# Design review of a nanobody against a UPF0033 protein

## The starting interface

The target was a UPF0033 domain-containing protein from Betaproteobacteria, and the binder was a 119-residue nanobody (VHH). All structures and binding effects described here were computed, not measured.

Target sequence: MNVSDPVSGLPEFQHEVDASGLTCPLPILRAKKALAQMESGQVLRVATTDPKATRDFQAFAKQSGNALLAQHDNNQGTVLHFLRRR

Starting nanobody: QWQLVESGGGLVQAGGSLRLSCTASGFIISRYLTGWYRQTAGNEREWVAFIFTDGHIFYADSVKGRFTISRDNAKNTVYLQMNSLKPEDTAVYYCATYDEDSPDFPDYWGQGTPVTVSS

Modelled complex:
């Protein structure tokens, strides 16, 4: 199975979460639960549609110690957030 | 019956402090993700701080360093200590809970407690 087509050099990821249609705190909760089950250094891709999620994930990464590698807006209402587990 | 009751709001001078309380009855608050939101007139409700069931805490950038969320399990209460208050902190503050393990569980919200910070 192909990993989703990387756009403009987006990070490879080992896990993904679809948090589309959810608003805070649910996208953060979903990401937190997924990261807890991952090994250190693995990358989580989270999809969101909440406009506030971009800023929320920046704050989450800073406060949790997980690295925010990239945020990609697909211009179709979805932002992809790439987090590396600490 | 299940209730959340907020208290502790009021009028305070800029630079002052307030402590908000959110007390649950009918359920154990520590089993739920609990947080504070605020809403100013004509704006969307915005989150302020959350405490997860495992004790991890998450703050909005606008309040980090000034506000502290904590939980007292013996009193079934979550607190928001608000220090160094600014006029832009003026809002109605709401406590809310969410079941981390059941996405279909309805959100519980309190009635709101108004906070006014005068310059």
């Amino acid at each position: 199975m192909n990993v989703s087509d990387p756009v403009s050099g987006l990070p490879e990821f080992q896990h993904e979460v679809d948090a589309s249609g959810l608003t805070c705190p649910l996208p953060i909760l979903r990401a937190k639960k997924a990261l807890a089950q991952m090994e250190s250094g693995q990358v989580l891709r989270v999809a969101t549609t909440d406009p506030k999620a971009t800023r929320d994930f920046q704050a989450f990464a800073k406060q949790s110690g997980n690295a925010l590698l990239a945020q990609h807006d697909n211009n179709q209402g979805t932002v992809l957030h790439f987090l590396r587990r600490r | 019956q299940w209730q959340l009751v907020e208290s502790g709001g009021g009028l305070v001078q800029a630079g002052g402090s307030l402590r908000l309380s959110c007390t649950a009855s009918g359920f154990i608050i520590s089993r739920y993700l609990t947080g504070w939101y605020r809403q100013t007139a004509g704006n969307e409700r915005e989150w302020v701080a959350f405490i997860f069931t495992d004790g991890h805490i998450f703050y909005a950038d606008s309040v980090k360093g000034r506000f502290t969320i904590s939980r007292d399990n013996a009193k079934n209460t979550v607190y928001l200590q608000m220090n160094s208050l600014k006029p832009e902190d003026t809002a109605v503050y709401y406590c809310a809970t969410y079941d981390e393990d059941s996405p279909d569980f309805p959100d519980y919200w309190g009635q709101g407690t108004p906070v006014t910070v005068s310059s």

Numbering runs sequentially along each chain and follows no antibody scheme.

The nanobody sat across a target loop containing Cys24 and Pro25 and the helices beside it. Its Leu33, Tyr37, Trp47 and Phe50 met the loop. In CDR2, Phe52, Asp54 and His56 gathered around target Lys32, while Phe58 and Tyr59 reached target Gln63. CDR3 met target Leu26, Leu29 and Lys33. Framework residues Glu44 and Asp61 formed salt bridges with target Lys52 and Lys62, respectively.

Each step edited the best design so far, called the parent, and was compared with it.

## CDR3

Step 1, p.Phe105Tyr, left the predicted likelihood of binding about the same. Neither ring kept a stable contact with the target, so the added hydroxyl had no evident partner there. The parent was retained.

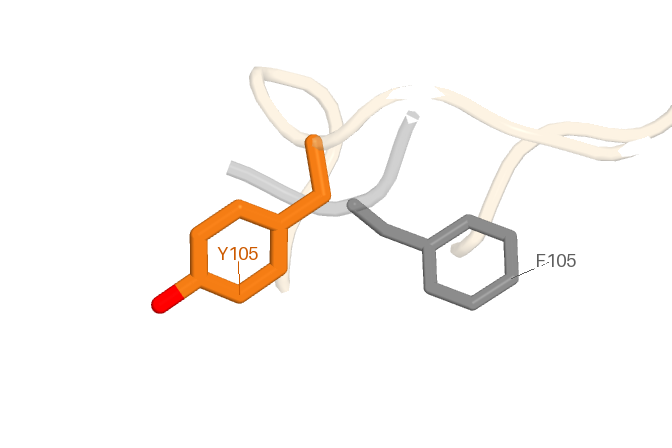
The p.Phe105Tyr site, with the old side chain gray and the new one orange; target residues, blue in close-ups, are too distant to appear here. These views use one predicted model apiece and draw its polar contacts as dashes; the description keeps to bonds found in a majority of the models.

With p.Tyr98Ile in step 2, the nanobody was about as likely to bind, by the model. Isoleucine kept the contact with target Leu26 and added Pro25. Elsewhere, binder Asp104 gained a salt bridge to target Arg30, but contacts with the target loop were lost, including binder Tyr37's hydrogen bond to the Cys24 backbone. Gains and losses may have cancelled, and Tyr98 stayed.

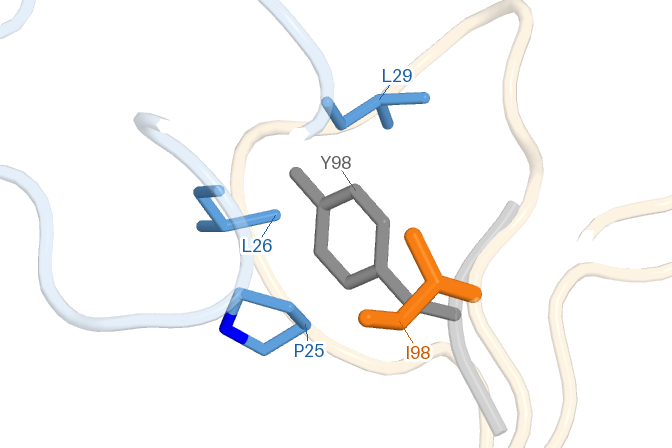
The p.Tyr98Ile edit beside target Pro25, Leu26 and Leu29.

Step 3 introduced p.Glu100Tyr, which the model found less likely to bind. Tyrosine still lay against target Leu29, but its backbone no longer hydrogen-bonded to target Lys33. Binder Tyr37 also lost its bond to Cys24, while binder His56 gained contact with target Ser64. A negative charge near Lys33 may have helped seat CDR3, and Glu100 was kept.

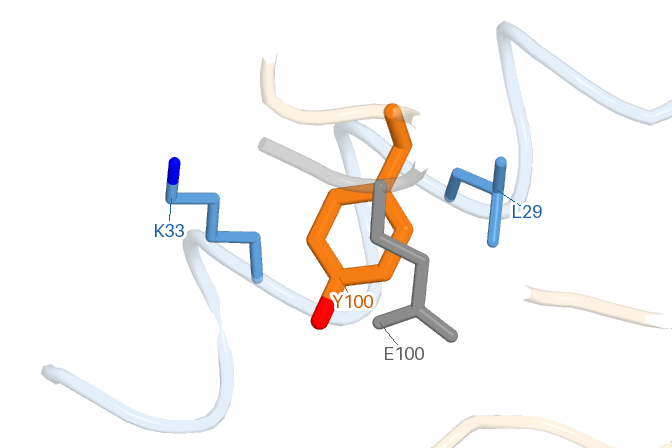
The p.Glu100Tyr edit with target Leu29 and Lys33.

## Around target Pro25, Leu29 and Lys32

In step 4, p.Phe52Lys made predicted binding far less likely. The parent's CDR2 ring had rested against target Leu29 and Lys32, whereas the variant could not be placed reliably. Replacing a hydrophobic surface with a positive charge beside a lysine was a plausible cause. The edit was dropped.

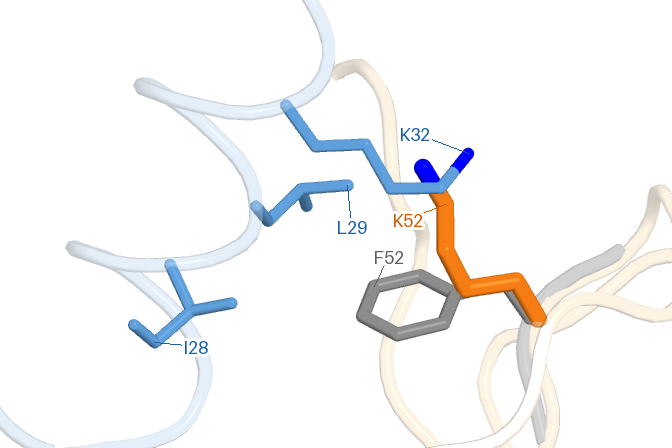
The p.Phe52Lys variant laid onto the parent's pose, with target Ile28, Leu29 and Lys32.

The CDR1 edit p.Leu33Val, in step 5, was less likely to bind according to the model. Leucine had spanned target Pro25 and Leu29, but valine reached only Leu29. Binder Tyr37 picked up contact with Pro25, and binder Glu100 lost its hydrogen bond to Lys33. Valine was probably too short for the space, so Leu33 remained.

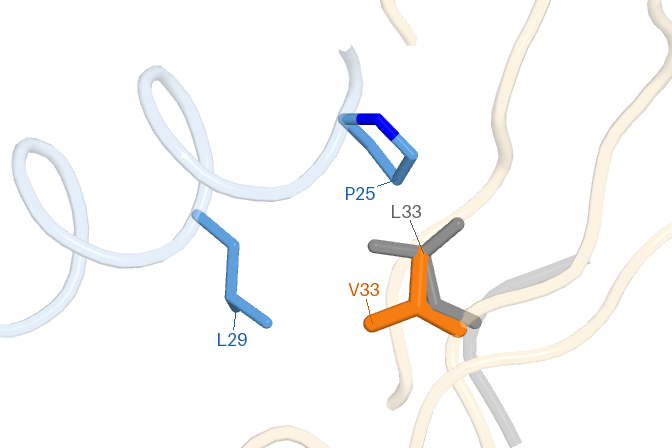
The p.Leu33Val edit next to target Pro25 and Leu29.

Step 6 tried p.Phe52Glu, and the model judged binding far less likely. No dependable arrangement replaced the ring's contacts with target Leu29 and Lys32, although glutamate could in principle have paired with that lysine. Since both charges fared badly, loss of the hydrophobic ring was the simplest shared explanation. Phe52 stayed.

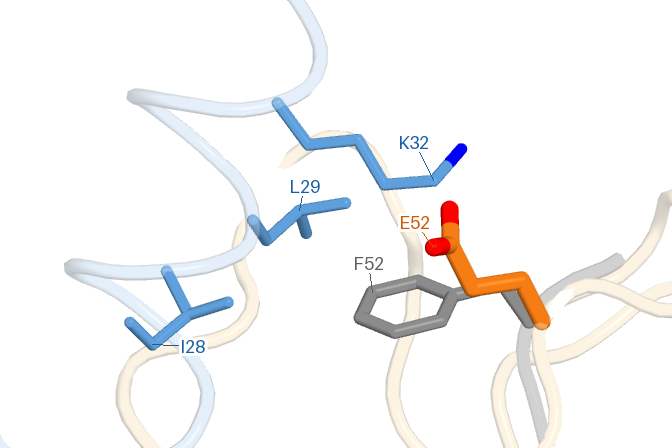
The p.Phe52Glu variant superimposed on the parent's pose, near target Ile28, Leu29 and Lys32.

After p.Tyr98Arg in step 7, the modelled chance of binding was essentially unchanged. Arginine exchanged the contact with target Leu26 for one with Pro25 and hydrogen-bonded to the Cys24 backbone, while binder Tyr37 lost its own bond to that backbone. This looked like an even trade, and the parent stood.

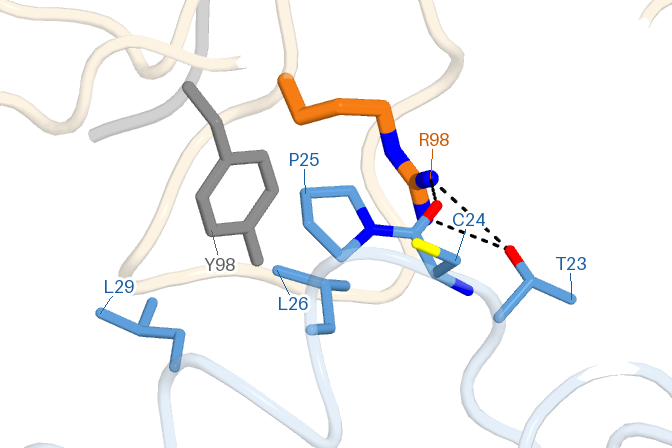
The p.Tyr98Arg edit among target Thr23, Cys24, Pro25, Leu26 and Leu29.

## The target's Gln63 helix and Pro25 loop

Step 8 combined p.Phe58Leu and p.Tyr98Trp, giving a design far more likely to bind, by the model. Leu58 kept contacts with target Ala59, Phe60 and Gln63 but gave up Ile28. Trp98 covered target Pro25 as well as Leu26. Leucine may have fitted the helix more comfortably, or the broad indole may have buried more of the loop. Neither edit was tested alone, so the credit belonged to the pair, and both entered the new parent.

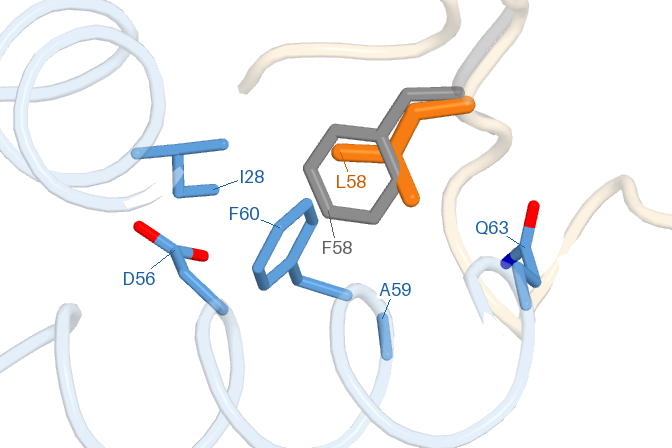
The p.Phe58Leu edit with target Ile28, Asp56, Ala59, Phe60 and Gln63.

Step 9 paired p.Tyr59Trp with p.Trp98Asn, and predicted binding became far less likely. In the parent, Tyr59's backbone had hydrogen-bonded to target Gln63, and Trp98 had covered target Pro25 and Leu26. The variant had no trustworthy placement. A small polar asparagine could have given up useful packing, but this step could not separate the two effects. Neither edit was kept.

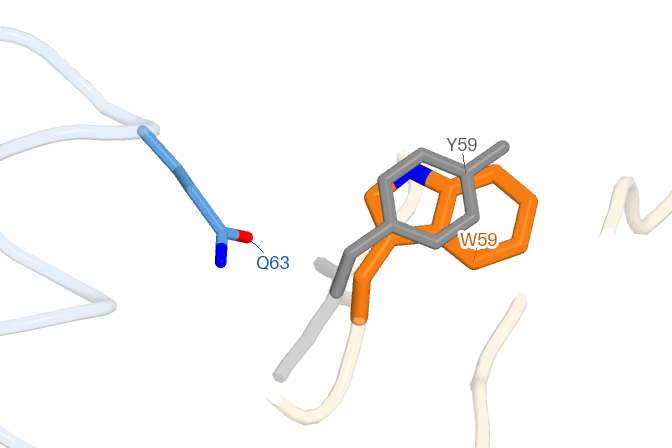
The p.Tyr59Trp edit of step 9, with target Gln63.

On its own in step 10, p.Tyr59Trp was also far less likely to bind in the model. Tryptophan touched target Gln63 but lost the backbone hydrogen bond. Binder Leu58 and Lys64 lost contact with Gln63, and binder Leu33 with target Leu29, although binder Pro103 gained target Leu26. The larger ring seemed to unsettle the wider interface, and Tyr59 stayed. Because this edit was so damaging alone, the cost of Asn98 remained unknown.

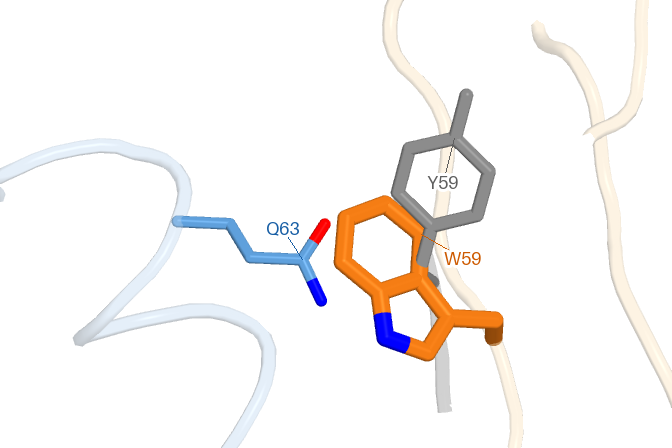
The p.Tyr59Trp edit of step 10, with target Gln63.

Step 11, p.Ile57Leu, made the nanobody more likely to bind, by the model, and was carried forward. Both CDR2 residues only grazed target Gln63, so the contacts did not explain the gain.

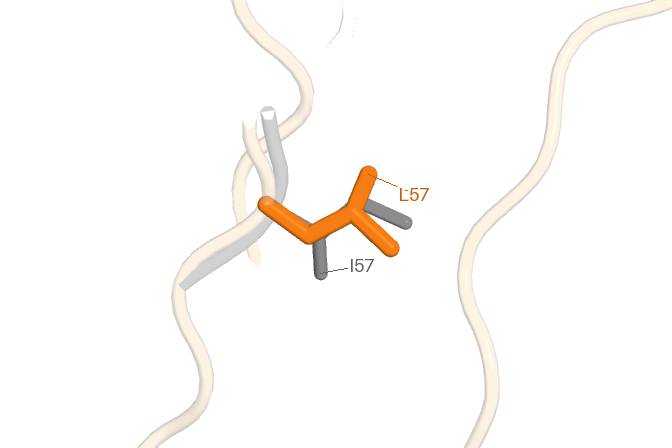
The p.Ile57Leu site, with no target residue near enough to be drawn.

## CDR1 and CDR2 against the target helices

For p.Leu33Tyr in step 12, the model made binding far less likely. Leucine had fitted against target Pro25 and Leu29, while the tyrosine variant found no convincing position. Together with the valine result, this suggested a space of limited size that valine underfilled and tyrosine crowded. Leu33 was retained.

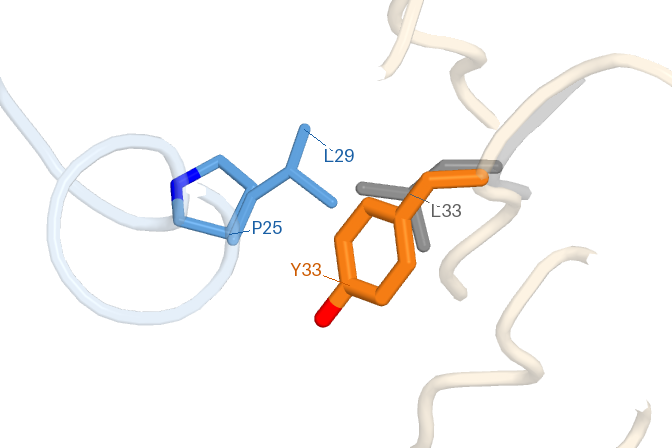
The p.Leu33Tyr edit beside target Pro25 and Leu29.

Step 13 reversed a charge with p.Asp54Arg, leaving the design far less likely to bind, by the model. Aspartate had formed a salt bridge with target Lys32, and the variant's placement was uncertain. Arginine presumably turned that attraction into repulsion, so the parent kept Asp54.

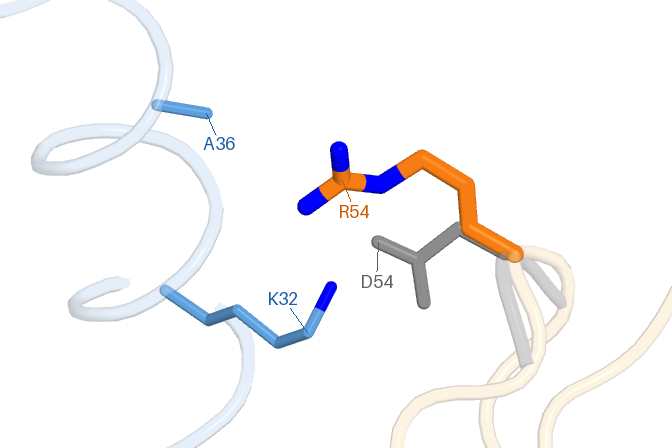
The p.Asp54Arg variant laid onto the parent's pose, with target Lys32 and Ala36.

In step 14, p.Leu58Lys sharply lowered the predicted likelihood of binding. Leucine had nestled against target Ala59, Phe60 and Gln63, but lysine yielded no reliable complex. Burying a charge in this largely nonpolar patch was probably costly, and the edit was discarded.

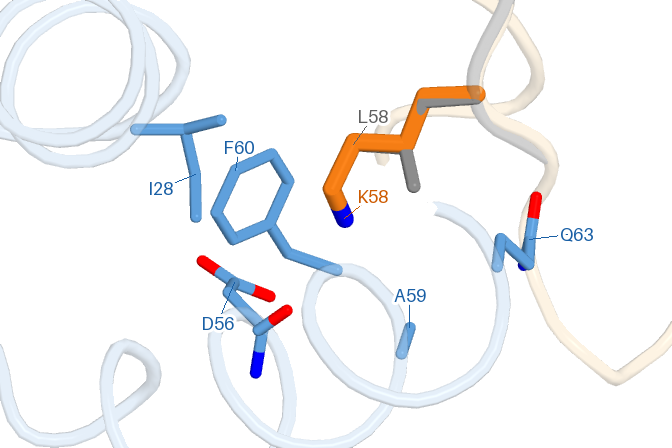
The p.Leu58Lys variant overlaid on the parent's pose, among target Ile28, Asp56, Ala59, Phe60 and Gln63.

Step 15 brought p.His56Phe, which the model found more likely to bind. Histidine had contacted only target Lys32. Phenylalanine kept that contact and extended to Phe60, Gln63 and Ser64, while binder Leu58 gained target Ile28. The larger, less polar ring appeared to bridge the two helices better. This variant became the parent.

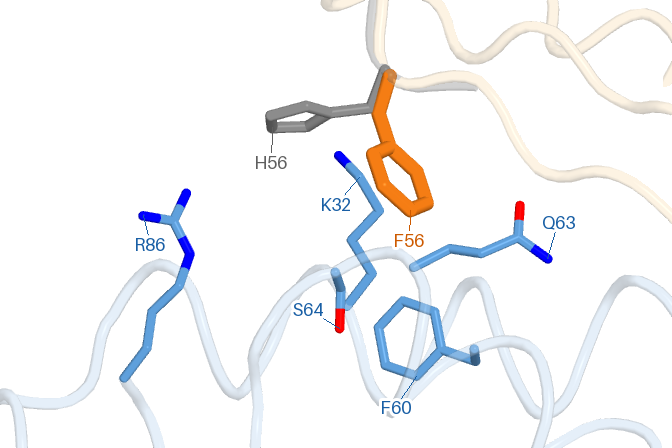
The p.His56Phe edit with target Lys32, Phe60, Gln63, Ser64 and Arg86.

With p.Leu57Gly in step 16, predicted binding became less likely. The marginal contact with target Gln63 was unchanged and offered no explanation. Glycine may have loosened the backbone between binder Phe56 and Leu58. Leu57 was kept.

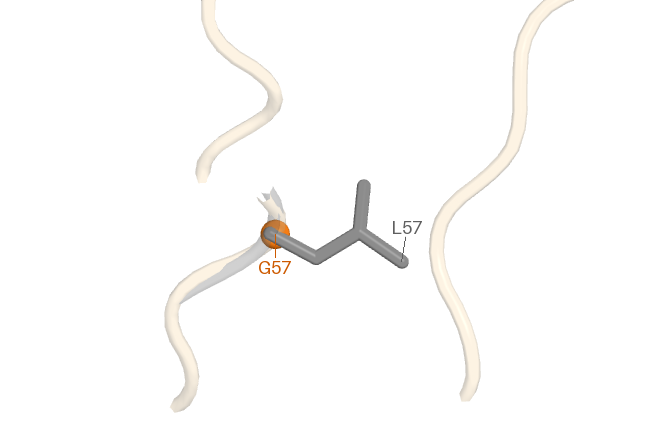
The p.Leu57Gly site, with no target residue close enough to appear.

## The whole interface

The best design came from step 15 and carried p.His56Phe, p.Ile57Leu, p.Phe58Leu and p.Tyr98Trp. By the model, it was far more likely to bind than the start, and its interface was predicted with confidence.

Final nanobody: QWQLVESGGGLVQAGGSLRLSCTASGFIISRYLTGWYRQTAGNEREWVAFIFTDGFLLYADSVKGRFTISRDNAKNTVYLQMNSLKPEDTAVYYCATWDEDSPDFPDYWGQGTPVTVSS

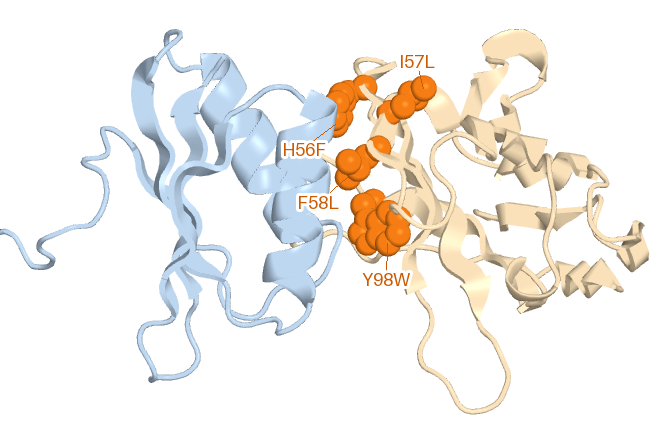
The final complex, with the target pale blue, the binder pale orange and the side chains that differ from the start as orange spheres.

The predictions favored a closely fitted hydrophobic center. On the binder, that meant a medium-sized Leu33 over target Pro25 and Leu29, an aromatic Phe52 against Leu29 and Lys32, and Phe56 reaching from Lys32 to the Gln63 helix. Binder Leu58 and Trp98 were favored as a pair, with Trp98 contacting only target Pro25 in the final complex. Position 98 had earlier tolerated isoleucine and arginine. Leucine was preferred at binder position 57 despite making little contact.

Around that center, the predictions favored keeping an acidic Asp54 opposite target Lys32, along with Tyr59 and Glu100, whose backbones bonded to target Gln63 and Lys33. Binder Tyr37, Glu44, Trp47, Phe50 and Lys64 also contributed contacts but were never varied. The changes to avoid, by the model, were either charge at 52, a positive charge at 54 or 58, valine or tyrosine at 33, glycine at 57, tryptophan at 59 and tyrosine at 100.